# Designing a minibinder against SsgB

The target is SsgB, a sporulation-specific cell division protein from Streptomyces.

Target sequence: MPDKQPEISADQLAVDHISSLPMRIHRILWSSIRLPMRAVFHYDPDDPLTVSVCLHPPESPAVTWVISRDLLYEGTQGPTGIGDVRLWPSLTYARSVVYMRLESRGMAALFEVSLPHLEGWLLSTFNVVPPGTELDRTNWDLLVERLLDDA

The site spans helices, strands and loops, and its surface mixes hydrophobic side chains with acidic and other polar ones. We begin with a 67-residue minibinder that has no reliably predicted position on the target.

Starting sequence: MSEKIEKVLSKLLKILLKKYGKALGPEQLKKIVIKGFKKKVFKTEDEKEEEKLIEFADEVIEEAEKR

Folding the sequences together gives this model.
Amino acid sequence: MPDKQPEISADQLAVDHISSLPMRIHRILWSSIRLPMRAVFHYDPDDPLTVSVCLHPPESPAVTWVISRDLLYEGTQGPTGIGDVRLWPSLTYARSVVYMRLESRGMAALFEVSLPHLEGWLLSTFNVVPPGTELDRTNWDLLVERLLDDA
Amino acid sequence: MSEKIEKVLSKLLKILLKKYGKALGPEQLKKIVIKGFKKKVFKTEDEKEEEKLIEFADEVIEEAEKR
């Protein structure tokens, strides 16, 4: 029998299987032109190492990037990057932001993302799957065992 | 390192590269592989085996990234 639980608001959001952060971001173009657009960051505890970033350009189909959760958090603290993704915080403007540079097939796009909203949301995902425990909750050990048995 | 272990490592890295290649860099992929293999395969403190595993992982990752 279900009953009321006043302390499960974060768990109720996670019961929808994904923690999501919809956000208005800006694509940065030539000469510092800032074009607003929507993005949604998704965290699925069943794929605990990564965040899916769904970018909604105003005149193009949505594009999804899969980015390391650790990398996103590192990017709120200082410059970092893996492969085609570069992130760095900026404290030199009236806004606290993270710049996110995404590169594909020799073309790059630069986005400006709210630092406090992204950091706060990432910290909330750390309450669901703490950093350093991601591999304890995944089936990597089982995958290794299965591959060893088949070999 | 045995042929069985190298075959399993290659298969695992290819699966991980296919799933996470853009999202997790080579260093994070190697970390996953090393942790999994140390937990299941290496029951002793053998740093030479770990170094061989890292070298083989680098070769597999580099080959896959050239494609």

Every structure and every effect on binding here is computed, and none is measured. Each step makes changes to the best binder so far, which we call the incumbent.

1. Do alanine 23 to valine, leucine 24 to proline and isoleucine 32 to phenylalanine compromise binding relative to the start? Yes, they are predicted to. The first two lie in the binder's loop and the third in its second helix. Neither design settles convincingly on the target, so contacts cannot tell us why.

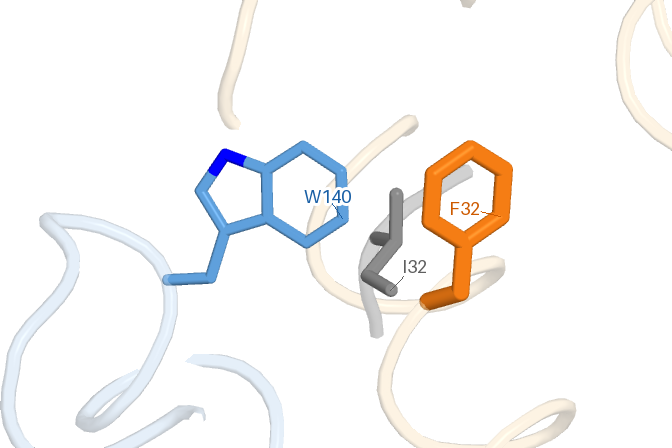
Isoleucine 32 to phenylalanine is shown with target Trp140, the old binder laid onto the new pose, with the old side chain gray, the new one orange and target residues blue. Here and below, any dashes link polar atoms that lie close in one sampled model; the discussion ignores those that don't recur across predictions.

2. Is binding better after lysine 4 to phenylalanine, tyrosine 20 to leucine and glutamine 28 to tyrosine, or not? It is not; the prediction is worse. These changes add hydrophobic character to both helices without producing a dependable binding position, and we keep the start.

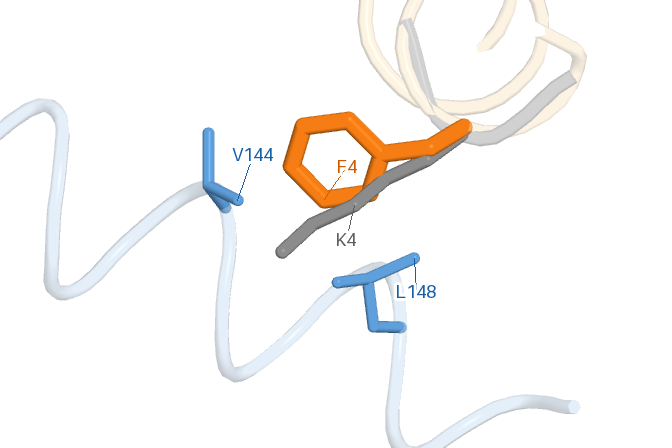
Lysine 4 to phenylalanine appears with target Val144 and Leu148, overlaid in the new pose.

3. Suppose we can only afford variants that improve binding. Does one with isoleucine 15 to valine, alanine 23 to glutamate and glycine 36 to tyrosine qualify? It doesn't; predicted binding goes down. Trimming a first-helix side chain, charging the loop and adding a ring to the second helix leave the placement unresolved.

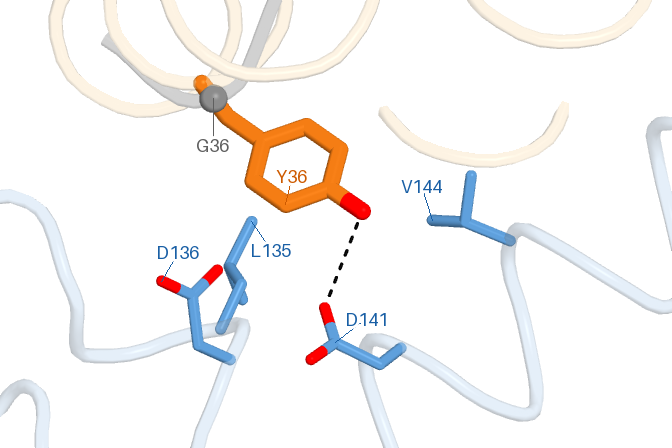
Glycine 36 to tyrosine appears with target Leu135, Asp136, Asp141 and Val144, overlaid in the new pose.

4. Imagine a binder that differs from the incumbent only by valine 8 to proline, tyrosine 20 to lysine and lysine 39 to tyrosine. How would its affinity compare? It is predicted to be lower. We have no trustworthy contacts to read, though proline, lacking a backbone hydrogen bond donor, may disrupt the first helix.

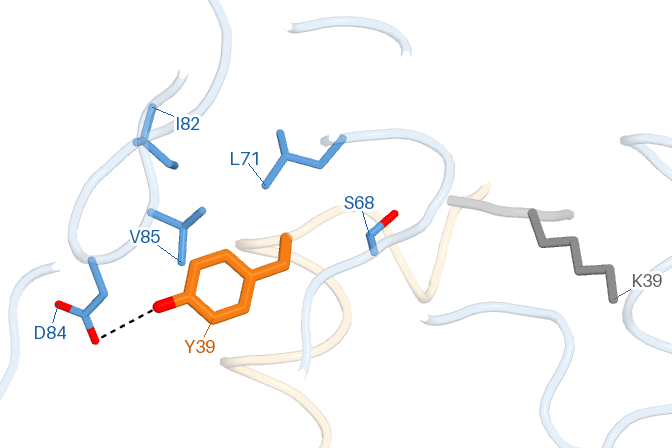
Lysine 39 to tyrosine appears with target Ser68, Leu71 and Ile82, overlaid in the new pose.

5. If I may ask, does leucine 24 to proline alone reduce the binder's hold? Yes, the predicted hold is reduced. Proline restricts the shapes the loop can take, but with neither version clearly docked, the cause remains open. The start is still our incumbent.

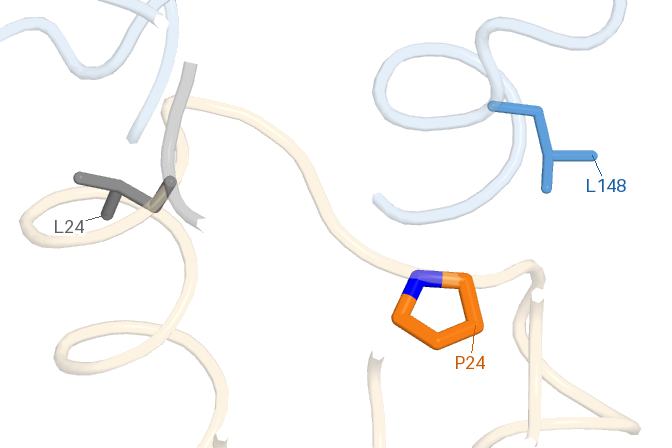
Leucine 24 to proline appears with target Leu148, overlaid in the new pose.

6. What happens to binding with glutamine 28 to arginine, leucine 29 to isoleucine and glycine 36 to glutamate? It is predicted to go up, and these second-helix changes are carried forward. We now have a credible pose. The binder's Arg28 forms a salt bridge with target Glu74 and rests against target Ile82, while its Ile29 makes no lasting contact. Its Glu36 meets target Leu135, though it also lies near the like charge of target Asp136. The salt bridge is an appealing explanation, but we cannot separate the three changes.

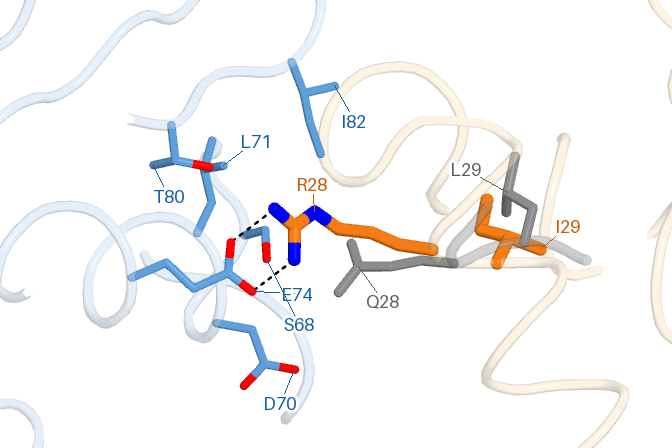
Glutamine 28 to arginine and leucine 29 to isoleucine appear with target Leu71, Glu74 and Ile82.

7. Does leucine 24 to proline compromise binding relative to this new incumbent? Yes, and severely, according to the prediction. The binder's Leu24 lies against target Leu49 and Ser68, and with proline there the binder loses its defined position. Lost packing or an ill-fitting loop shape could be responsible. We keep the incumbent.

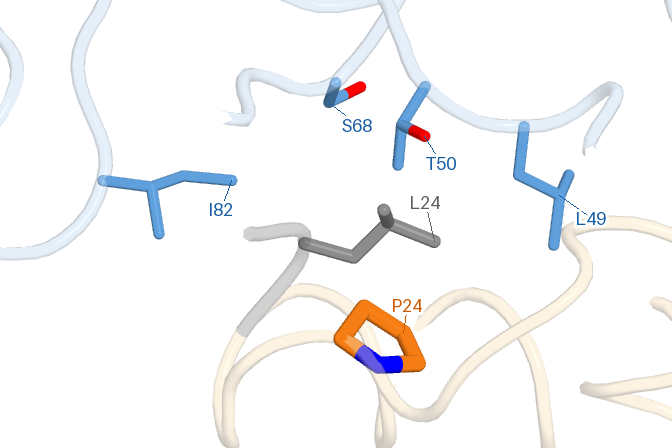
Leucine 24 to proline appears with target Leu49, Thr50, Ser68 and Ile82, overlaid in the earlier pose.

8. Is binding better after lysine 4 to methionine, arginine 28 to proline and lysine 39 to methionine, or not? No, it is computed to be worse, and the pose becomes uncertain. The incumbent's Lys4 touches target Ala151, while its Arg28 and Lys39 form salt bridges with target Glu74 and Asp136. Removing positive charges opposite those acids probably costs something, as may putting proline in a helix.

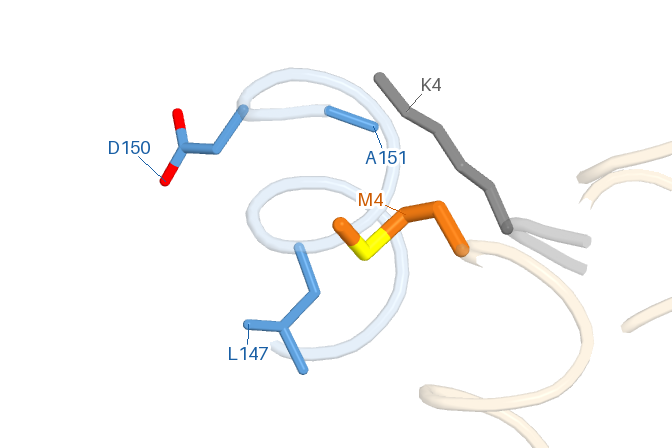
Lysine 4 to methionine is shown with target Leu147, Asp150 and Ala151.

9. On a budget reserved for improvements, do isoleucine 15 to methionine, tyrosine 20 to leucine and leucine 24 to tyrosine qualify? They don't; predicted binding falls steeply. The incumbent's Ile15 contacts target Trp140, its Tyr20 hydrogen-bonds to target Asp47, and its Tyr20 and Leu24 both meet target Leu49. The variant finds no reliable position. Leucine cannot replace the hydroxyl's hydrogen bond, and tyrosine may crowd the loop, though neither effect is isolated.

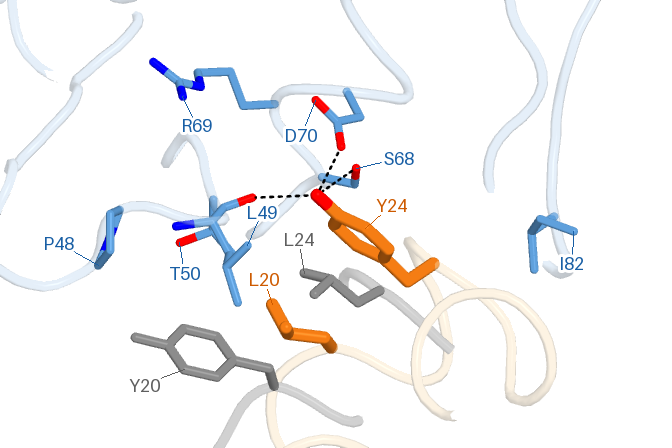
Leucine 24 to tyrosine and tyrosine 20 to leucine appear with target Leu49, Thr50 and Ser68.

10. Picture the incumbent with leucine 24 to valine, arginine 28 to glutamine and isoleucine 32 to leucine. How would its affinity compare? Predicted affinity is roughly unchanged, so the incumbent stays. The binder's Val24 keeps target Leu49 but loses Ser68, and its Gln28 trades the salt bridge for a hydrogen bond to target Asp70. Its Leu32 reaches target Leu49, Gly132 and Glu134 as well as the original Leu135. Elsewhere, binder Lys35 gains a hydrogen bond to the backbone of target Gly132, while binder Glu36 approaches another like charge, target Asp141. The gains and losses plausibly cancel.

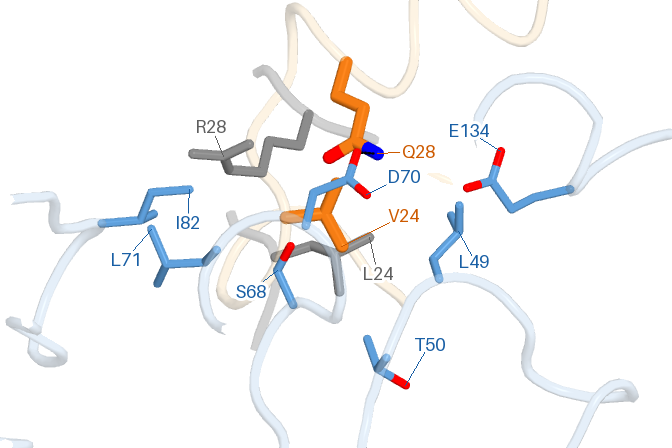
Arginine 28 to glutamine and leucine 24 to valine appear with target Leu49, Ser68 and Asp70.

11. May I ask whether leucine 24 to proline, proline 26 to tyrosine and phenylalanine 42 to leucine reduce the binder's hold? No, the predicted hold becomes firmer, and we have a new incumbent. The pose shifts. Where leucine met target Leu49 and Ser68, the binder's Pro24 nestles among target Trp65, Ile67, Val85 and Leu102, nonpolar company that suits its ring, and its backbone hydrogen-bonds to that of target Ser68. Binder Val8, Lys11 and Ile29 gain contacts with target Leu148, Leu147 and Leu49, respectively, while binder Ile15, Tyr20 and Arg28 let go of target Trp140, Leu49 and Ile82. Recall that the proline alone fares badly in step 7. One or both companion changes must therefore matter, although neither position steadily touches the target before or after. Perhaps removing the binder's Pro26 lets the neighboring loop rearrange.

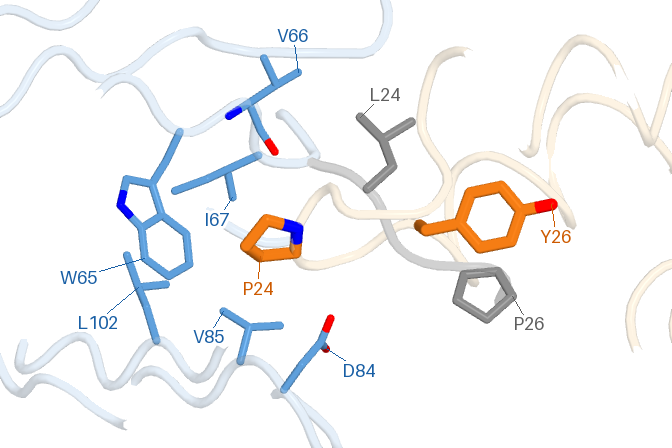
Leucine 24 to proline and proline 26 to tyrosine appear with target Trp65, Ile67, Val85 and Leu102, overlaid in the new pose.

12. What happens to binding with phenylalanine 37 to leucine? It is predicted to drop sharply. The binder's Phe37, on the second helix, leans against target Trp140, and with leucine no dependable pose remains. This lone change suggests that being hydrophobic is not enough here: the ring's size or flat face seems to matter, either against the tryptophan or within the binder's own fold.

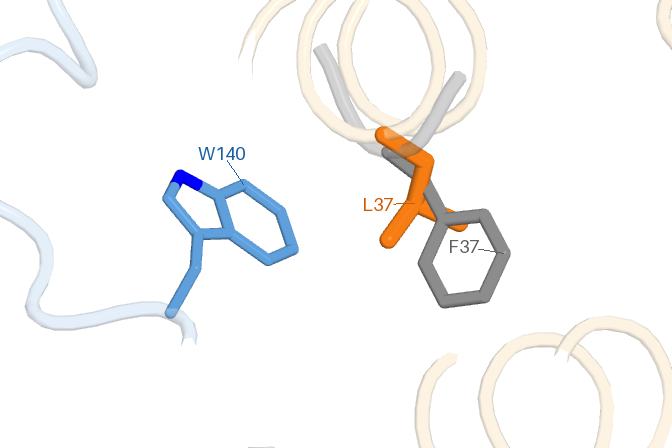
Phenylalanine 37 to leucine appears with target Trp140, overlaid in the earlier pose.

13. Do tyrosine 20 to arginine, isoleucine 29 to valine and isoleucine 32 to serine compromise binding? Yes, the predicted loss is large, and the placement becomes unclear. The incumbent's Tyr20 hydrogen-bonds to target Asp47 and touches target Thr50, while both isoleucines contact target Leu49. A shorter valine and a small, polar serine probably cover that leucine poorly. Whatever attraction arginine might have for the aspartate, it does not rescue the combination.

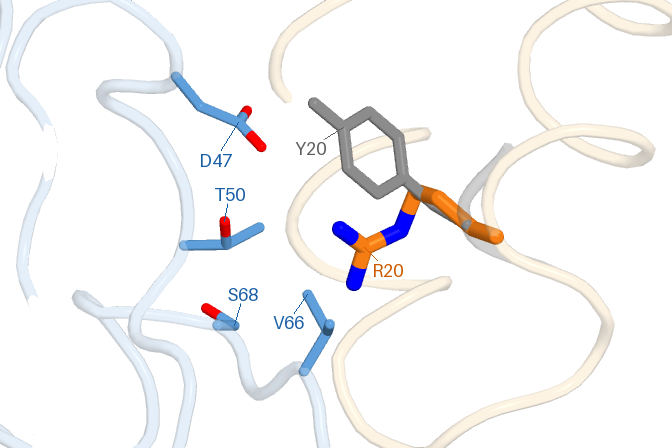
Tyrosine 20 to arginine appears with target Asp47, Thr50, Val66 and Ser68, overlaid in the earlier pose.

14. Is binding better after valine 8 to phenylalanine, proline 24 to arginine and isoleucine 29 to methionine, or not? It is predicted to be far worse, with no settled pose. The incumbent's Val8 fits against target Val144, Leu147 and Leu148, its Pro24 occupies the patch around target Trp65, and its Ile29 meets target Leu49 and Ser68. Phenylalanine may be too bulky, and arginine would bring a charge into nonpolar surroundings, but any of the three could contribute.

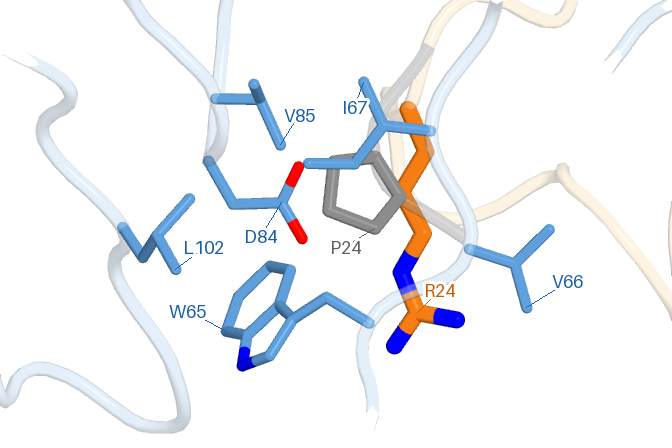
Proline 24 to arginine is shown with target Trp65, Ile67, Val85 and Leu102.

15. If we pay only for better binding, do lysine 4 to alanine, leucine 12 to alanine and isoleucine 15 to valine qualify? They don't; computed binding goes down a long way. On the incumbent's first helix, Lys4 contacts target Leu148, Leu12 contacts target Trp140, and Ile15 just grazes target Leu147. Shortening all three leaves the docking uncertain, perhaps by thinning both the interface and the binder's core.

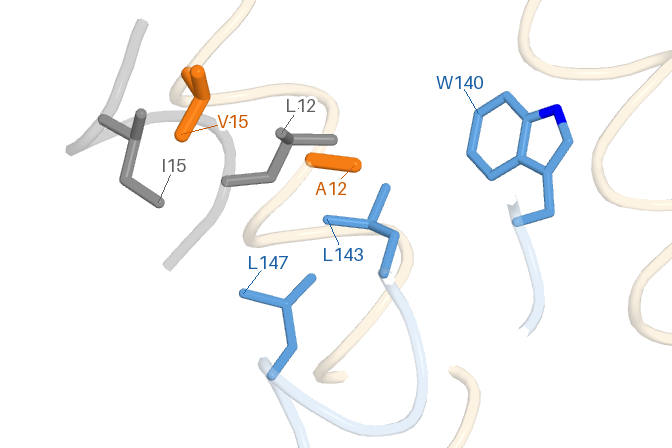
Leucine 12 to alanine and isoleucine 15 to valine appear with target Trp140, Leu143 and Leu147.

16. Imagine making only lysine 7 to arginine, valine 8 to lysine and lysine 11 to leucine. How would the affinity compare? It is expected to be much lower, and the binder can no longer be placed reliably. The incumbent's Lys7 merely brushes target Leu148, but its Val8 sits against the target's hydrophobic helix face, and its Lys11 hydrogen-bonds to the backbone of target Leu147 and Asp150. The swap likely puts a charge where packing is needed and removes a useful hydrogen bond donor.

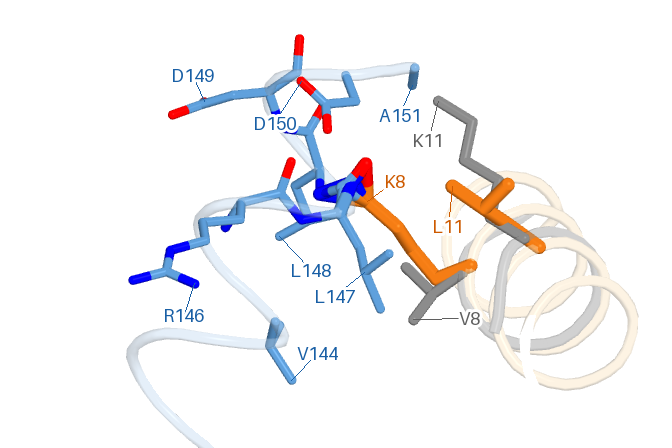
Valine 8 to lysine and lysine 11 to leucine appear with target Val144, Leu147, Leu148 and Asp150.

17. If you don't mind the question, does isoleucine 32 to phenylalanine loosen the binder's hold? No, the modelled hold becomes firmer, and the change is kept. The binder's Ile32 touches only target Leu49, whereas phenylalanine also reaches target Gly132, Glu134 and Leu135. The broader ring appears to bridge two target loops, outweighing a lost contact between binder Leu12 and target Trp140. The same change belongs to a losing set in step 1, but here it is tested alone in an established pose.

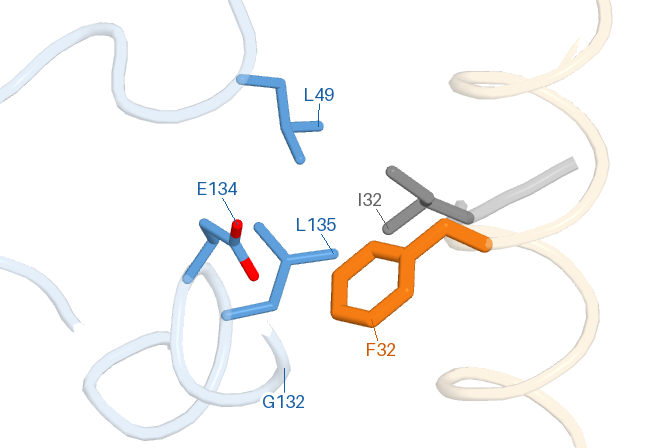
Isoleucine 32 to phenylalanine is shown with target Leu49, Gly132, Glu134 and Leu135.

18. What happens to binding with lysine 11 to isoleucine, glycine 25 to methionine and glutamate 36 to phenylalanine? It is predicted to fall greatly, leaving no clear pose. Isoleucine cannot make the hydrogen bonds that binder Lys11 offers the target backbone. The binder's Gly25 lightly touches target Ser68 and Leu71, and its loop may need glycine's flexibility. The binder's Glu36 lies against target Leu135 and Trp140, near Asp136, and any benefit from removing that like charge is hidden in the overall loss.

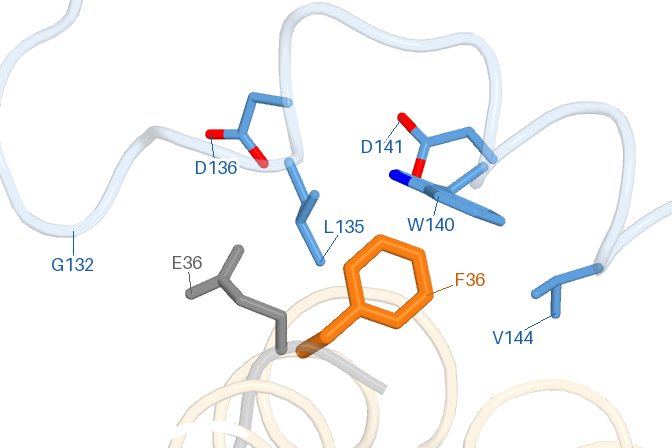
Glutamate 36 to phenylalanine is shown with target Leu135, Asp136 and Trp140.

19. Do leucine 13 to isoleucine, alanine 23 to valine and lysine 35 to arginine compromise binding? No, they are a predicted improvement, and all are kept. In the binder's loop, Ala23 touches target Val66, and valine extends that contact to target Ile67. Binder positions 13 and 35 have no persistent target contact either way, and binder Tyr20 loses its packing against target Asp47 while keeping the hydrogen bond. Fuller coverage of the hydrophobic strand is a reasonable explanation, though valine is not tested alone.

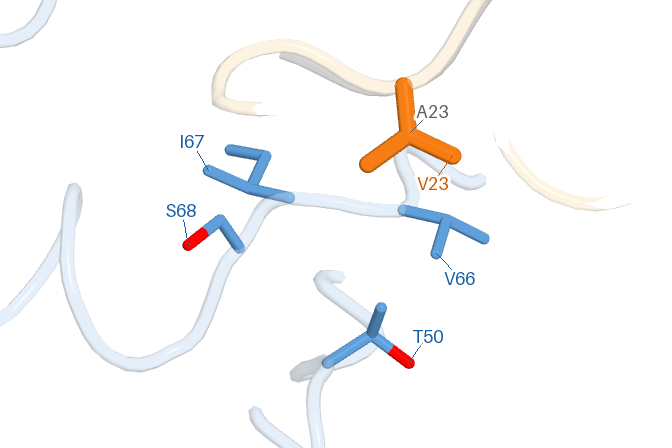
Alanine 23 to valine is shown with target Thr50, Val66, Ile67 and Ser68.

The design from step 19 is the best overall. It is predicted to bind far better than the start, with a confidently modelled interface, and it carries the changes from steps 6, 11, 17 and 19.

Final sequence: MSEKIEKVLSKLIKILLKKYGKVPGYERIKKFVIREFKKKVLKTEDEKEEEKLIEFADEVIEEAEKR

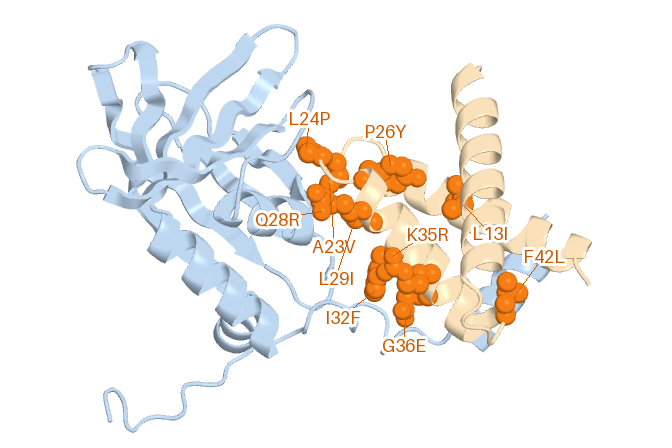
The whole final complex is shown with the target pale blue, the binder pale orange and the side chains that differ from the start as orange spheres.

So what does SsgB want from a binder? The predictions favor well-fitted hydrophobic side chains. In the binder's loop, compact Val23 and Pro24 cover the target strand from Trp65 to Ile67, with the proline favored only alongside the changes at binder positions 26 and 42. On the binder's second helix, Ile29 and the broad ring of Phe32 meet target Leu49, Phe32 and Val33 meet target Leu135, and aromatic Phe37 joins Val41 against target Trp140. On its first helix, small Val8 fits target Val144, Leu147 and Leu148. The clearest evidence is for the two phenylalanines, since each position is tested alone.

Around these, the predictions favor positive charges and hydrogen bond donors: binder Lys19 and Tyr20 for target Asp47, binder Arg28 for target Glu74, binder Lys40 for target Asp136, and binder Lys11 for the backbone of target Leu147. They argue against trading the binder's Phe37 for leucine. More tentatively, because the changes come in groups, they argue against charges at binder positions 8 and 24, shrinking its hydrophobic side chains, adding prolines to its helices, and removing the polar partners of the target's acids and backbone.